# Mutating a helical minibinder against a DUF1018 protein

The target was a DUF1018 domain-containing protein. Its binding site was mostly helical, with a long C-terminal helix presenting hydrophobic side chains among charged and polar ones.

Target sequence: MDRILFKQIKIINMATLKKLMTLLSKEGLLEQRADIIKEWTCGRTTSAKELTPAEITAMCFVLEKDSQETLDKKRKRVIAAIFGLFNKMNKPATIEYVKGIACRAAKVDSFNKISSTRLDSLYNAFLTAKKDLEYSKRLVEGYIFEQTNYN

Starting binder, 72 residues in three helices: SPEQEEVIRLLRRALRGFREFEENPSDLDKLRTARGNIRRAMRRLRAMPGPPNREIIQALERAYEVLNRILN

Predicted structure:
Amino acid sequence: MDRILFKQIKIINMATLKKLMTLLSKEGLLEQRADIIKEWTCGRTTSAKELTPAEITAMCFVLEKDSQETLDKKRKRVIAAIFGLFNKMNKPATIEYVKGIACRAAKVDSFNKISSTRLDSLYNAFLTAKKDLEYSKRLVEGYIFEQTNYN
Amino acid sequence: SPEQEEVIRLLRRALRGFREFEENPSDLDKLRTARGNIRRAMRRLRAMPGPPNREIIQALERAYEVLNRILN
């Protein structure tokens, strides 16, 4: 391997390695990096500096794809939680309507602008909202009935 | 009692708001109105003389907290 070409490979490796460390940190996996590297290298190493350029590139690709898949999963489960409020999910036009509800609840103008953290909050809020409001509704209805029919 | 009648009126308005939301969830103002009526009903129930009905007050507190998480 030519000395100049070897130096360029090292420079690309360092920049790609920085990208890998950034992705691991963003996903909260930095403390687990030795285990992840050991798994990817089939036990060859635990050191990020010993990763090949191909290994670094493949790891970055998978981490970026998993991040997008995670966001898509969060979007889908918010949609499903809002559909659960309606009792029915059999009309195709209702998906854009449901996205509108999510946007209004998040106070943004586009569903794809809702942050990952906000999607988690919305999901939990709509799941809990259905359950708790139905329970509270039954108690309120019972209270009203008792106060108007037994007095 | 006029106080009990006002609580019932507020609770019926809150239930109506929930029903209207369930039928058309695009109108979050229905939930905001229901939240307001729940808050007013809770305040009146807490201020009534005698031992408070803890079960209904706790139910309203739970609904109020859920609505705050959705609307805030």
């Amino acid at each position: 391997m030519d000395r100049i070409l070897f130096k360029q490979i090292k420079i690309i490796n360092m920049a790609t390695l920085k990208k890998l460390m950034t992705l691991l940190s963003k996903e909260g996996l930095l403390e687990q990096r030795a285990d992840i590297i050991k798994e990817w290298t089939c036990g060859r190493t635990t050191s990020a500096k010993e990763l090949t350029p191909a290994e670094i590139t493949a790891m970055c690709f998978v981490l970026e794809k998993d991040s997008q898949e995670t966001l898509d999963k969060k979007r889908k489960r918010v949609i499903a939680a809002i559909f659960g409020l309606f009792n029915k999910m059999n009309k195709p036009a209702t998906i854009e309507y449901v996205k509108g509800i999510a946007c209004r609840a998040a106070k943004v103008d586009s569903f794809n602008k809702i942050s990952s953290t906000r999607l988690d909050s919305l999901y939990n809020a709509f799941l809990t909202a259905k359950k708790d409001l139905e329970y509270s509704k039954r108690l309120v209805e019972g209270y009203i009935f008792e106060q108007t029919n037994y007095n | 009692s006029p106080e009990q009648e006002e609580v019932i009126r507020l609770l019926r308005r809150a239930l109506r708001g929930f029903r209207e939301f369930e039928e058309n969830p695009s109108d979050l103002d229905k939930l905001r109105t229901a939240r307001g009526n729940i808050r007013r009903a809770m305040r009146r129930l807490r201020a009534m003389p005698g031992p408070p009905n803890r079960e209904i007050i706790q139910a309203l507190e739970r609904a109020y907290e859920v609505l705050n998480r959705i609307l805030n």

All structures here were computer models, and every effect on binding was predicted from them rather than measured.

Below, residues numbered up to 72 belong to the binder, and higher numbers to the target. At the start, binder helix 1 laid Ile8, Leu11 and Leu15 across a patch formed by target Val140, Tyr143 and Ile144. Helix 3 ran alongside it, and the loop after helix 1 reached target Tyr97. Each variant was made from, and compared with, the best design so far, called the parent.

## Helix 3 and the N-terminal helix

Due to Ala59Leu/Asn72Gln, the predicted interaction was severely undermined. In the parent, Ala59 sat against target Leu139 and made a backbone hydrogen bond to Ser136, while the terminal Asn72 only grazed Lys107. The variant could not be placed reliably on the target. Leucine may have been too bulky for so close an approach, but it was not tested alone.

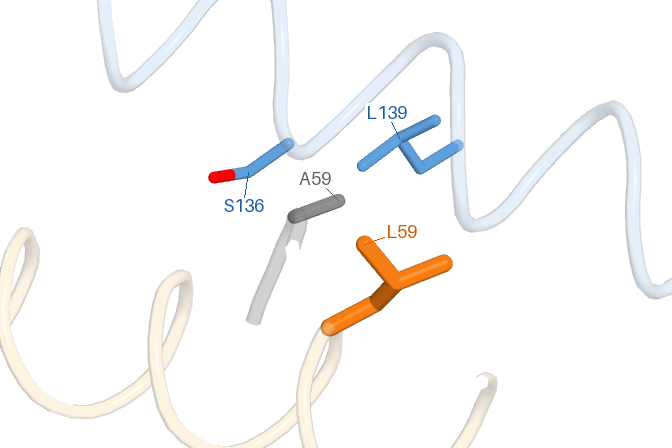
Ala59Leu near target Ser136 and Leu139, with the old side chain in gray, the new one in orange and target residues in blue. The close-ups each come from a single predicted structure, whose polar contacts are dashed; some don't hold up in repeat predictions, and the text doesn't count them.

In our computational screen, Val66Met was predicted to weaken binding. Val66, on helix 3, had rested against target Ala129 and Leu133, and with methionine no dependable binding mode emerged. A long, flexible side chain probably suited that space less well than a compact one.

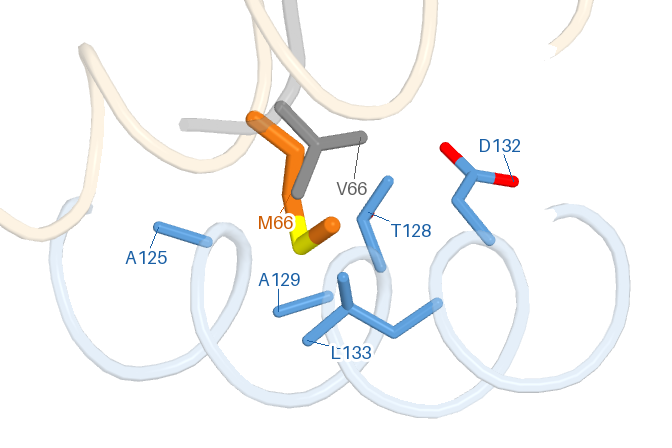
Val66Met with target Ala125, Thr128, Ala129, Asp132 and Leu133.

The binder with Glu3Asp was a stronger predicted hit and became the parent. This shortened an acidic side chain at the start of helix 1, where neither version contacted the target consistently. Farther along, binder Glu22 gained a backbone hydrogen bond to target Lys88, and Pro25 settled against the same lysine. No local contact explained the gain.

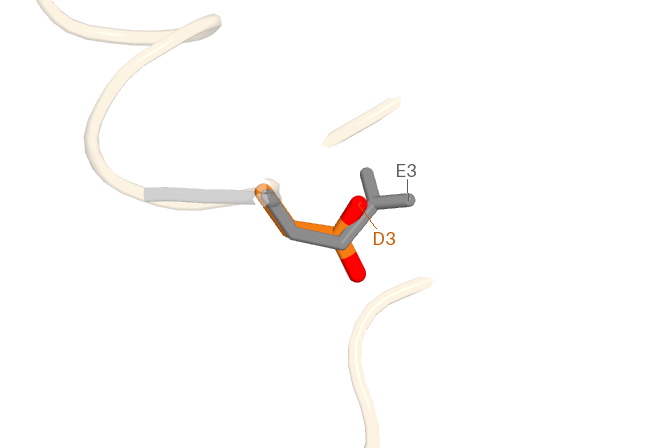
Glu3Asp, with the old binder overlaid on the new pose and no target residue near enough to draw.

With Val7Tyr/Leu15Val, the modelled interaction was badly weakened. On helix 1, Val7 had just brushed target Tyr143, while Leu15 had leaned on Val140. The variant's placement was too uncertain to read contacts from. Crowding by tyrosine and the shorter reach of valine were both plausible causes.

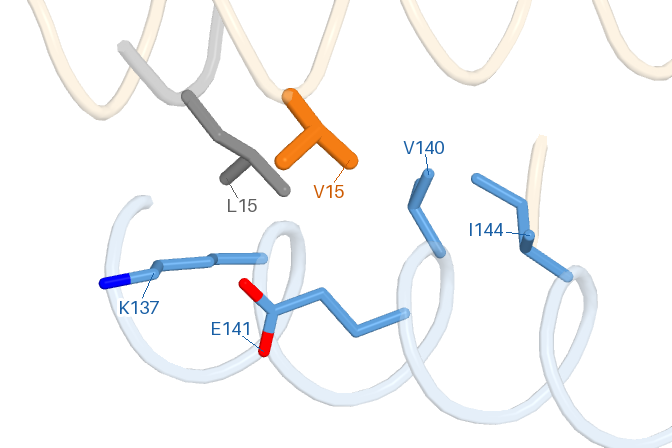
Leu15Val facing target Lys137, Val140, Glu141 and Ile144.

The screen predicted that Gln4Asp/Glu61Ala would weaken binding. Gln4 had lain against target Gln147 and hydrogen-bonded to it, whereas Asp4 hardly reached Gln147 or Tyr143. Position 61 on helix 3 had no regular partner either way, although its neighbour Arg62 lost a salt bridge to target Asp132. Aspartate, shorter and lacking an amide donor, was a likely contributor.

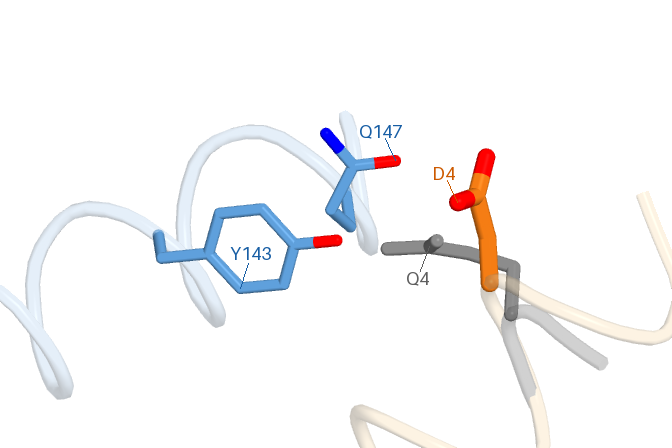
Gln4Asp beside target Tyr143 and Gln147.

The binder with Leu60His was a far weaker predicted hit than the parent. Leu60, on helix 3, had made only glancing contact with target Val140, yet the variant gave no trustworthy complex. A polar ring may have disturbed the binder's own hydrophobic packing.

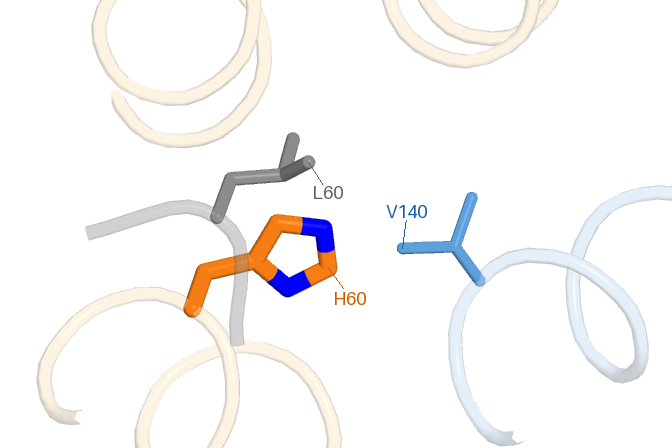
Leu60His near target Val140.

Due to Ala59Leu/Ile70Met, the computed interaction was greatly undermined. Ala59 had fitted against target Ser136 and Leu139, and Ile70, late in helix 3, against the hydrophobic cluster of Leu85, Phe86 and Ile101. The model could not settle on a placement. Both variants containing Leu59 behaved this way, which suggested a need for a small residue there without clearing Met70.

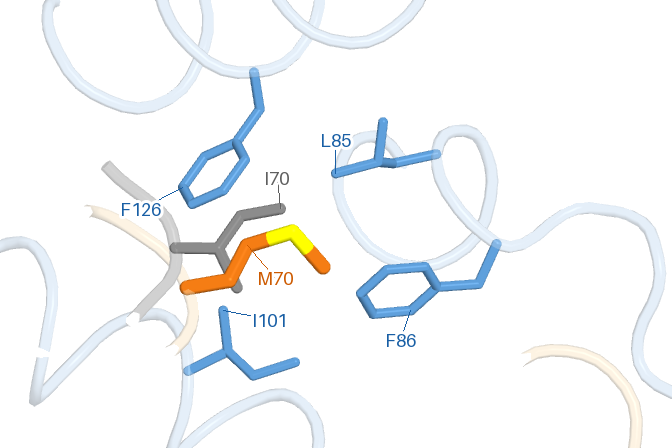
Ile70Met among target Leu85, Phe86, Ile101 and Phe126.

## Helix 2, its preceding loop and the C-terminal end

In the screen, Leu28Arg/Leu45Arg was predicted to leave binding about unchanged, and the parent was kept. Leu28 had skimmed target Arg104, whereas Arg28 lay against Tyr97 but brought its positive charge close to Arg104. Position 45, also on helix 2, stayed at the fringe of Tyr143. Elsewhere, contacts formed with target Asn90, Ala93 and Lys137 while those with Lys88 vanished, so gains and penalties may have cancelled.

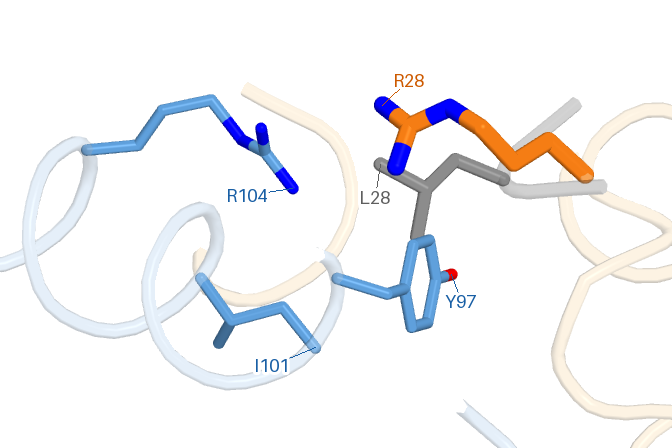
Leu28Arg with target Tyr97, Ile101 and Arg104.

The binder with Ser26Gly/Leu71Phe was a much stronger predicted hit and became the parent. In the loop, Ser26 had rested on target Tyr97, while Gly26 only brushed Phe86, Tyr97, Ile101 and Arg104. Position 71 exchanged a light touch on Arg104 for equally light ones on Ala105 and Arg118.

The whole binder shifted, however. Its Phe21 moved from target Phe86 to Leu85 and Met89, its Leu15 reached Lys137, and the Lys88 contacts were lost. Glycine's backbone freedom or phenylalanine's bulk may have allowed better seating, but neither mutation could be credited alone.

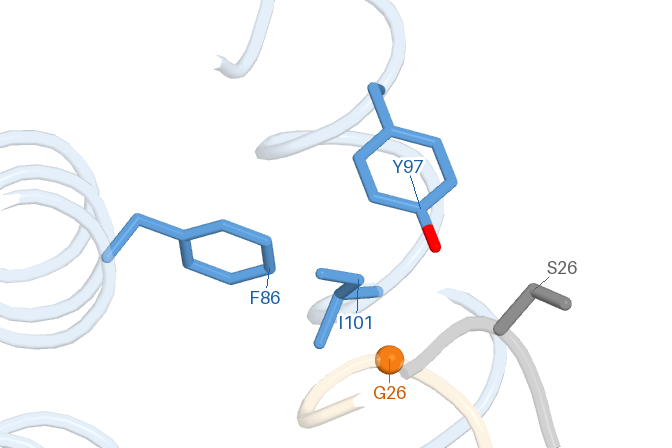
Ser26Gly near target Phe86, Tyr97 and Ile101, with the old binder overlaid on the new pose.

Due to Ile38Leu, the predicted interaction was undermined. Neither side chain at this helix 2 position engaged the target consistently, so the contacts offered no explanation. The altered branching may have mattered inside the binder.

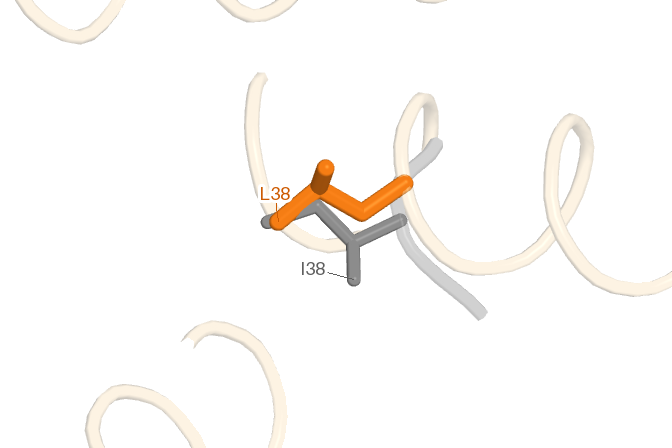
Ile38Leu, with no target residue close enough to show.

## Along the target's C-terminal helix

Our screen predicted that Arg62Asp would weaken binding sharply. From helix 3, Arg62 had lain along target Asp132 and Tyr135 and formed a salt bridge with Asp132. Asp62 retained only a faint contact with Ser136. Binder Val66 and Asn72 picked up contacts, while Arg69 left target Ser121. Replacing a long cation with a short anion near a target carboxylate probably cost both packing and electrostatic attraction.

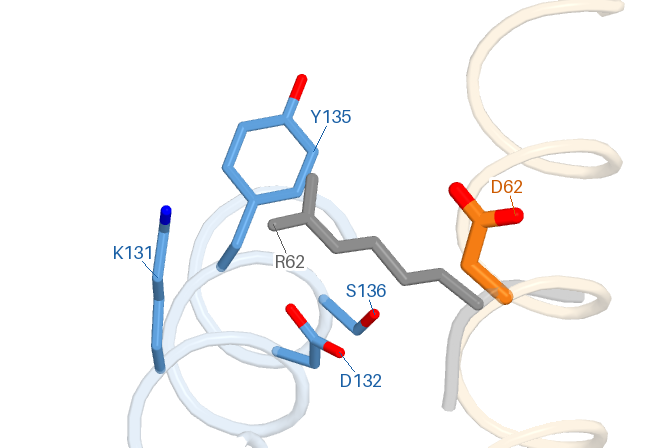
Arg62Asp opposite target Lys131, Asp132, Tyr135 and Ser136.

The binder with Gln4Lys/Ile8Val was a weaker predicted hit than the parent. Gln4 had hydrogen-bonded to target Tyr143 and Gln147, but Lys4 merely grazed Gln147. Val8 kept the contacts with Ile144 and Gln147 and lost Tyr143, which binder Val7 now met. Both mutations loosened contacts at this end of helix 1, so either could have contributed.

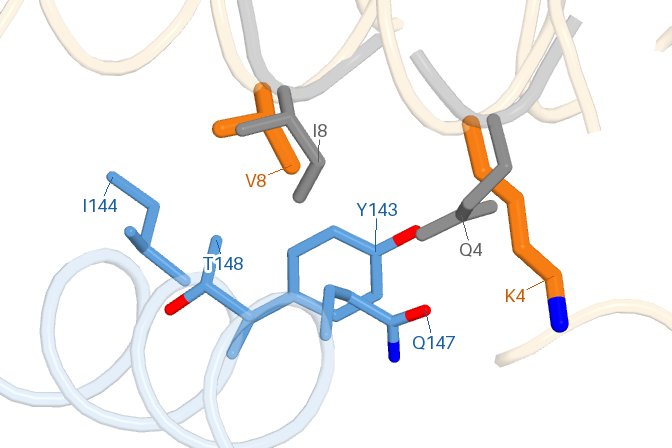
Gln4Lys/Ile8Val beside target Tyr143, Ile144, Gln147 and Thr148.

With Gly36Asp, the modelled interaction was weakened. This helix 2 position had no lasting target contact before or after. Even so, packing was lost between binder Phe18 and target Lys137, Arg69 and Ser121, and Ile70 and Ala125, suggesting an indirect effect on how the other helices sat.

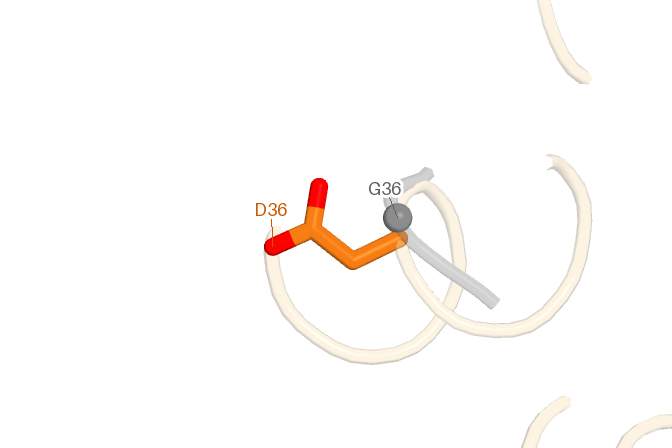
Gly36Asp, with no target residue within drawing range.

In the screen, Asn24Val/Glu55Val was predicted to weaken binding greatly. Loop residue Asn24 had lightly touched target Tyr97, and Glu55 on helix 3 had rested against Leu139. Neither valine held a target contact. Valine may have lacked glutamate's reach or fitted the loop poorly; either way, the added hydrophobic groups found no partner on the target.

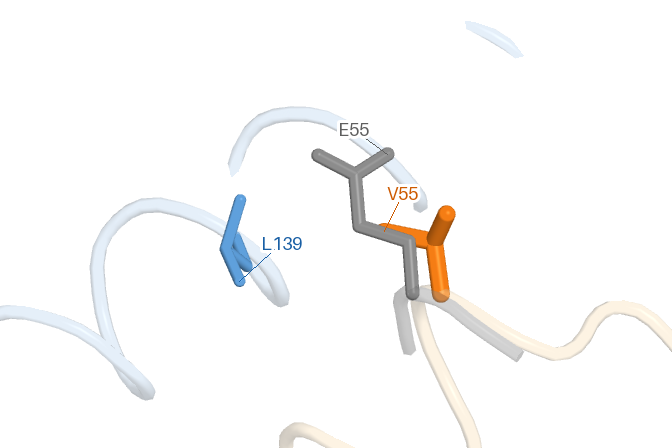
Glu55Val near target Leu139.

The binder with Leu11Tyr/Arg19Val was a much weaker hit in the predictions. Leu11 had nestled among target Val140, Tyr143 and Ile144. Tyr11 instead lay against Ser136, Lys137 and Val140, hydrogen-bonding to the backbone of Leu133 and Lys137. Farther along helix 1, Val19 gave up arginine's salt bridge to target Glu141, and Leu15 came off Val140. The new hydrogen bonds apparently could not repay the lost packing and charge pairing.

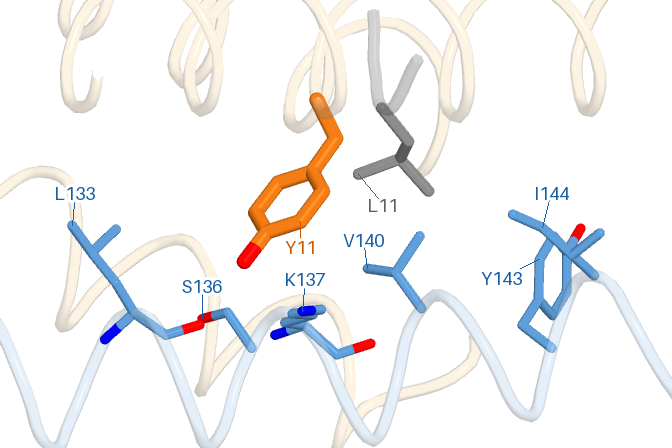
Leu11Tyr among target Leu133, Ser136, Lys137, Val140, Tyr143 and Ile144.

## Helix 2 and the interface edges

Due to Gly36Asp/Met42Gln, the predicted interaction was reinforced, and both mutations were carried forward. Neither helix 2 position made regular contact with the target. Elsewhere, binder Glu22 met target Leu133, Leu67 met Ser136, and Arg69 formed a salt bridge with Asp132. An unfavorable approach of binder Arg32 to target Lys107 disappeared, along with some packing by Phe21 and Ile56.

Gly36Asp alone had done worse on the same parent, so Met42Gln made the difference in that background, presumably indirectly. Whether it would have helped without Asp36 was not tested.

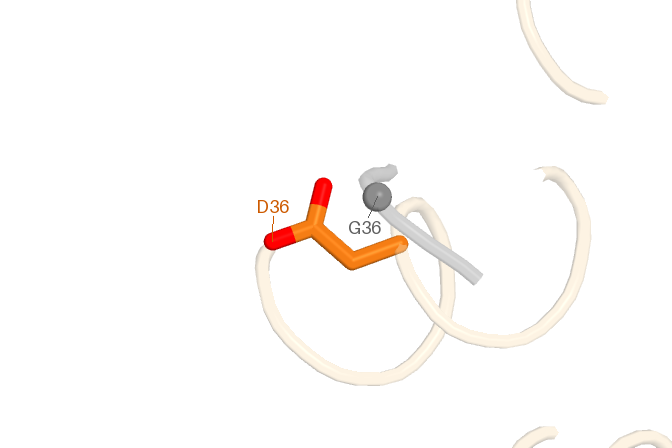
Gly36Asp in the double mutant, with no target residue near enough to draw.

Our screen predicted that Pro25Ile/Leu45Phe would weaken binding substantially. Ile25 kept proline's contacts with target Phe86, Met89 and Lys91 and added a backbone hydrogen bond to Tyr97. Phe45 pressed on Tyr143, which leucine had only skimmed. But binder Gln4 and Ile8 both lost their hold on Tyr143, and Phe18 left Ser136. The new ring may have displaced helix 1, or losing proline may have loosened the loop.

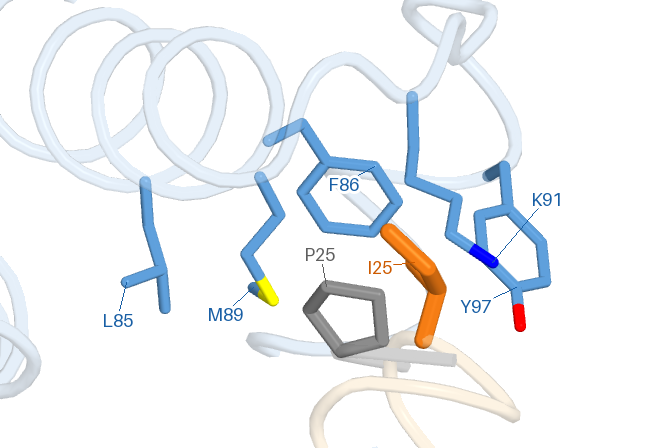
Pro25Ile with target Leu85, Phe86, Met89, Lys91 and Tyr97.

The binder with Arg12Val/Asn72Tyr was a far weaker predicted hit than the parent. Arg12, on helix 1, had lain against target Ile144, which Val12 scarcely reached. The terminal Asn72 had brushed Arg118 and Ser121, whereas Tyr72 found no consistent partner. The binder shifted, and its Phe18, Glu22 and Asn24 all lost contacts. Arginine's long aliphatic stem may have mattered, though the mutations were not separated.

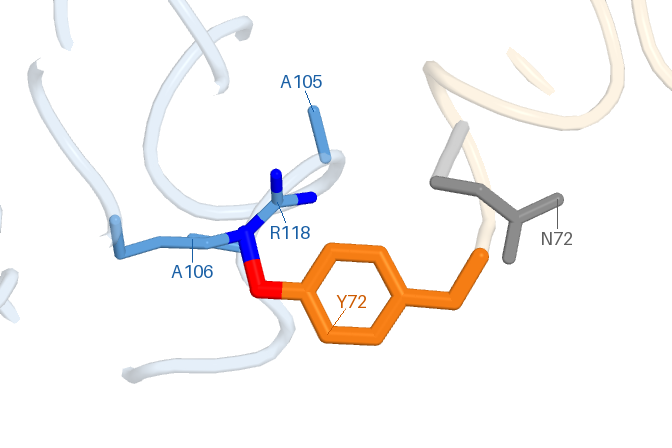
Asn72Tyr near target Ala105, Ala106 and Arg118.

## The whole interface

The best design carried Glu3Asp/Ser26Gly/Gly36Asp/Met42Gln/Leu71Phe. It was predicted to bind far better than the starting design, and its interface was modelled with confidence.

Final sequence: SPDQEEVIRLLRRALRGFREFEENPGDLDKLRTARDNIRRAQRRLRAMPGPPNREIIQALERAYEVLNRIFN

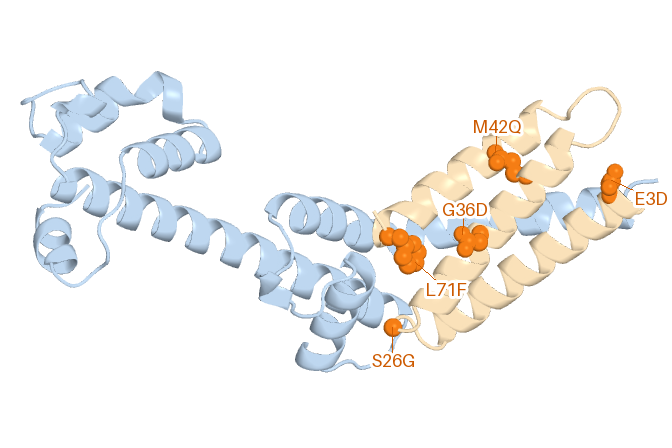
The final complex, with the target in pale blue, the binder in pale orange and side chains that differ from the start as orange spheres.

On helix 1, the predictions favored aliphatic side chains at binder positions 8, 11 and 15 to cover target Val140, Tyr143 and Ile144, with a long side chain at 12 beside them. They also favored keeping glutamine at 4 to hydrogen-bond with Tyr143 and Gln147. In the final model, aromatic Phe18 and Phe21 covered target Leu133 and Met89, and acidic Glu22 and Glu23 paired with Lys137 and Lys91.

On helix 3, the preferred design kept a small Ala59, a compact Val66, a hydrophobic Ile70, and arginines at 62 and 69 near target Tyr135 and Asp132. In the loop, Pro25 sat on target Phe86 and Met89, and the Gly26 backbone bonded to Arg104.

The predictions disfavored an acid at 62, histidine at 60, methionine at 66, leucine at 38 and Asp36 without Gln42. Less certainly, because those mutations came in pairs, they disfavored bulk at 59, tyrosine at 11 and shorter side chains along the helix 1 contact face. Overall, they favored preserving the central contacts and varying peripheral positions, which appeared to adjust how the binder sat on the target.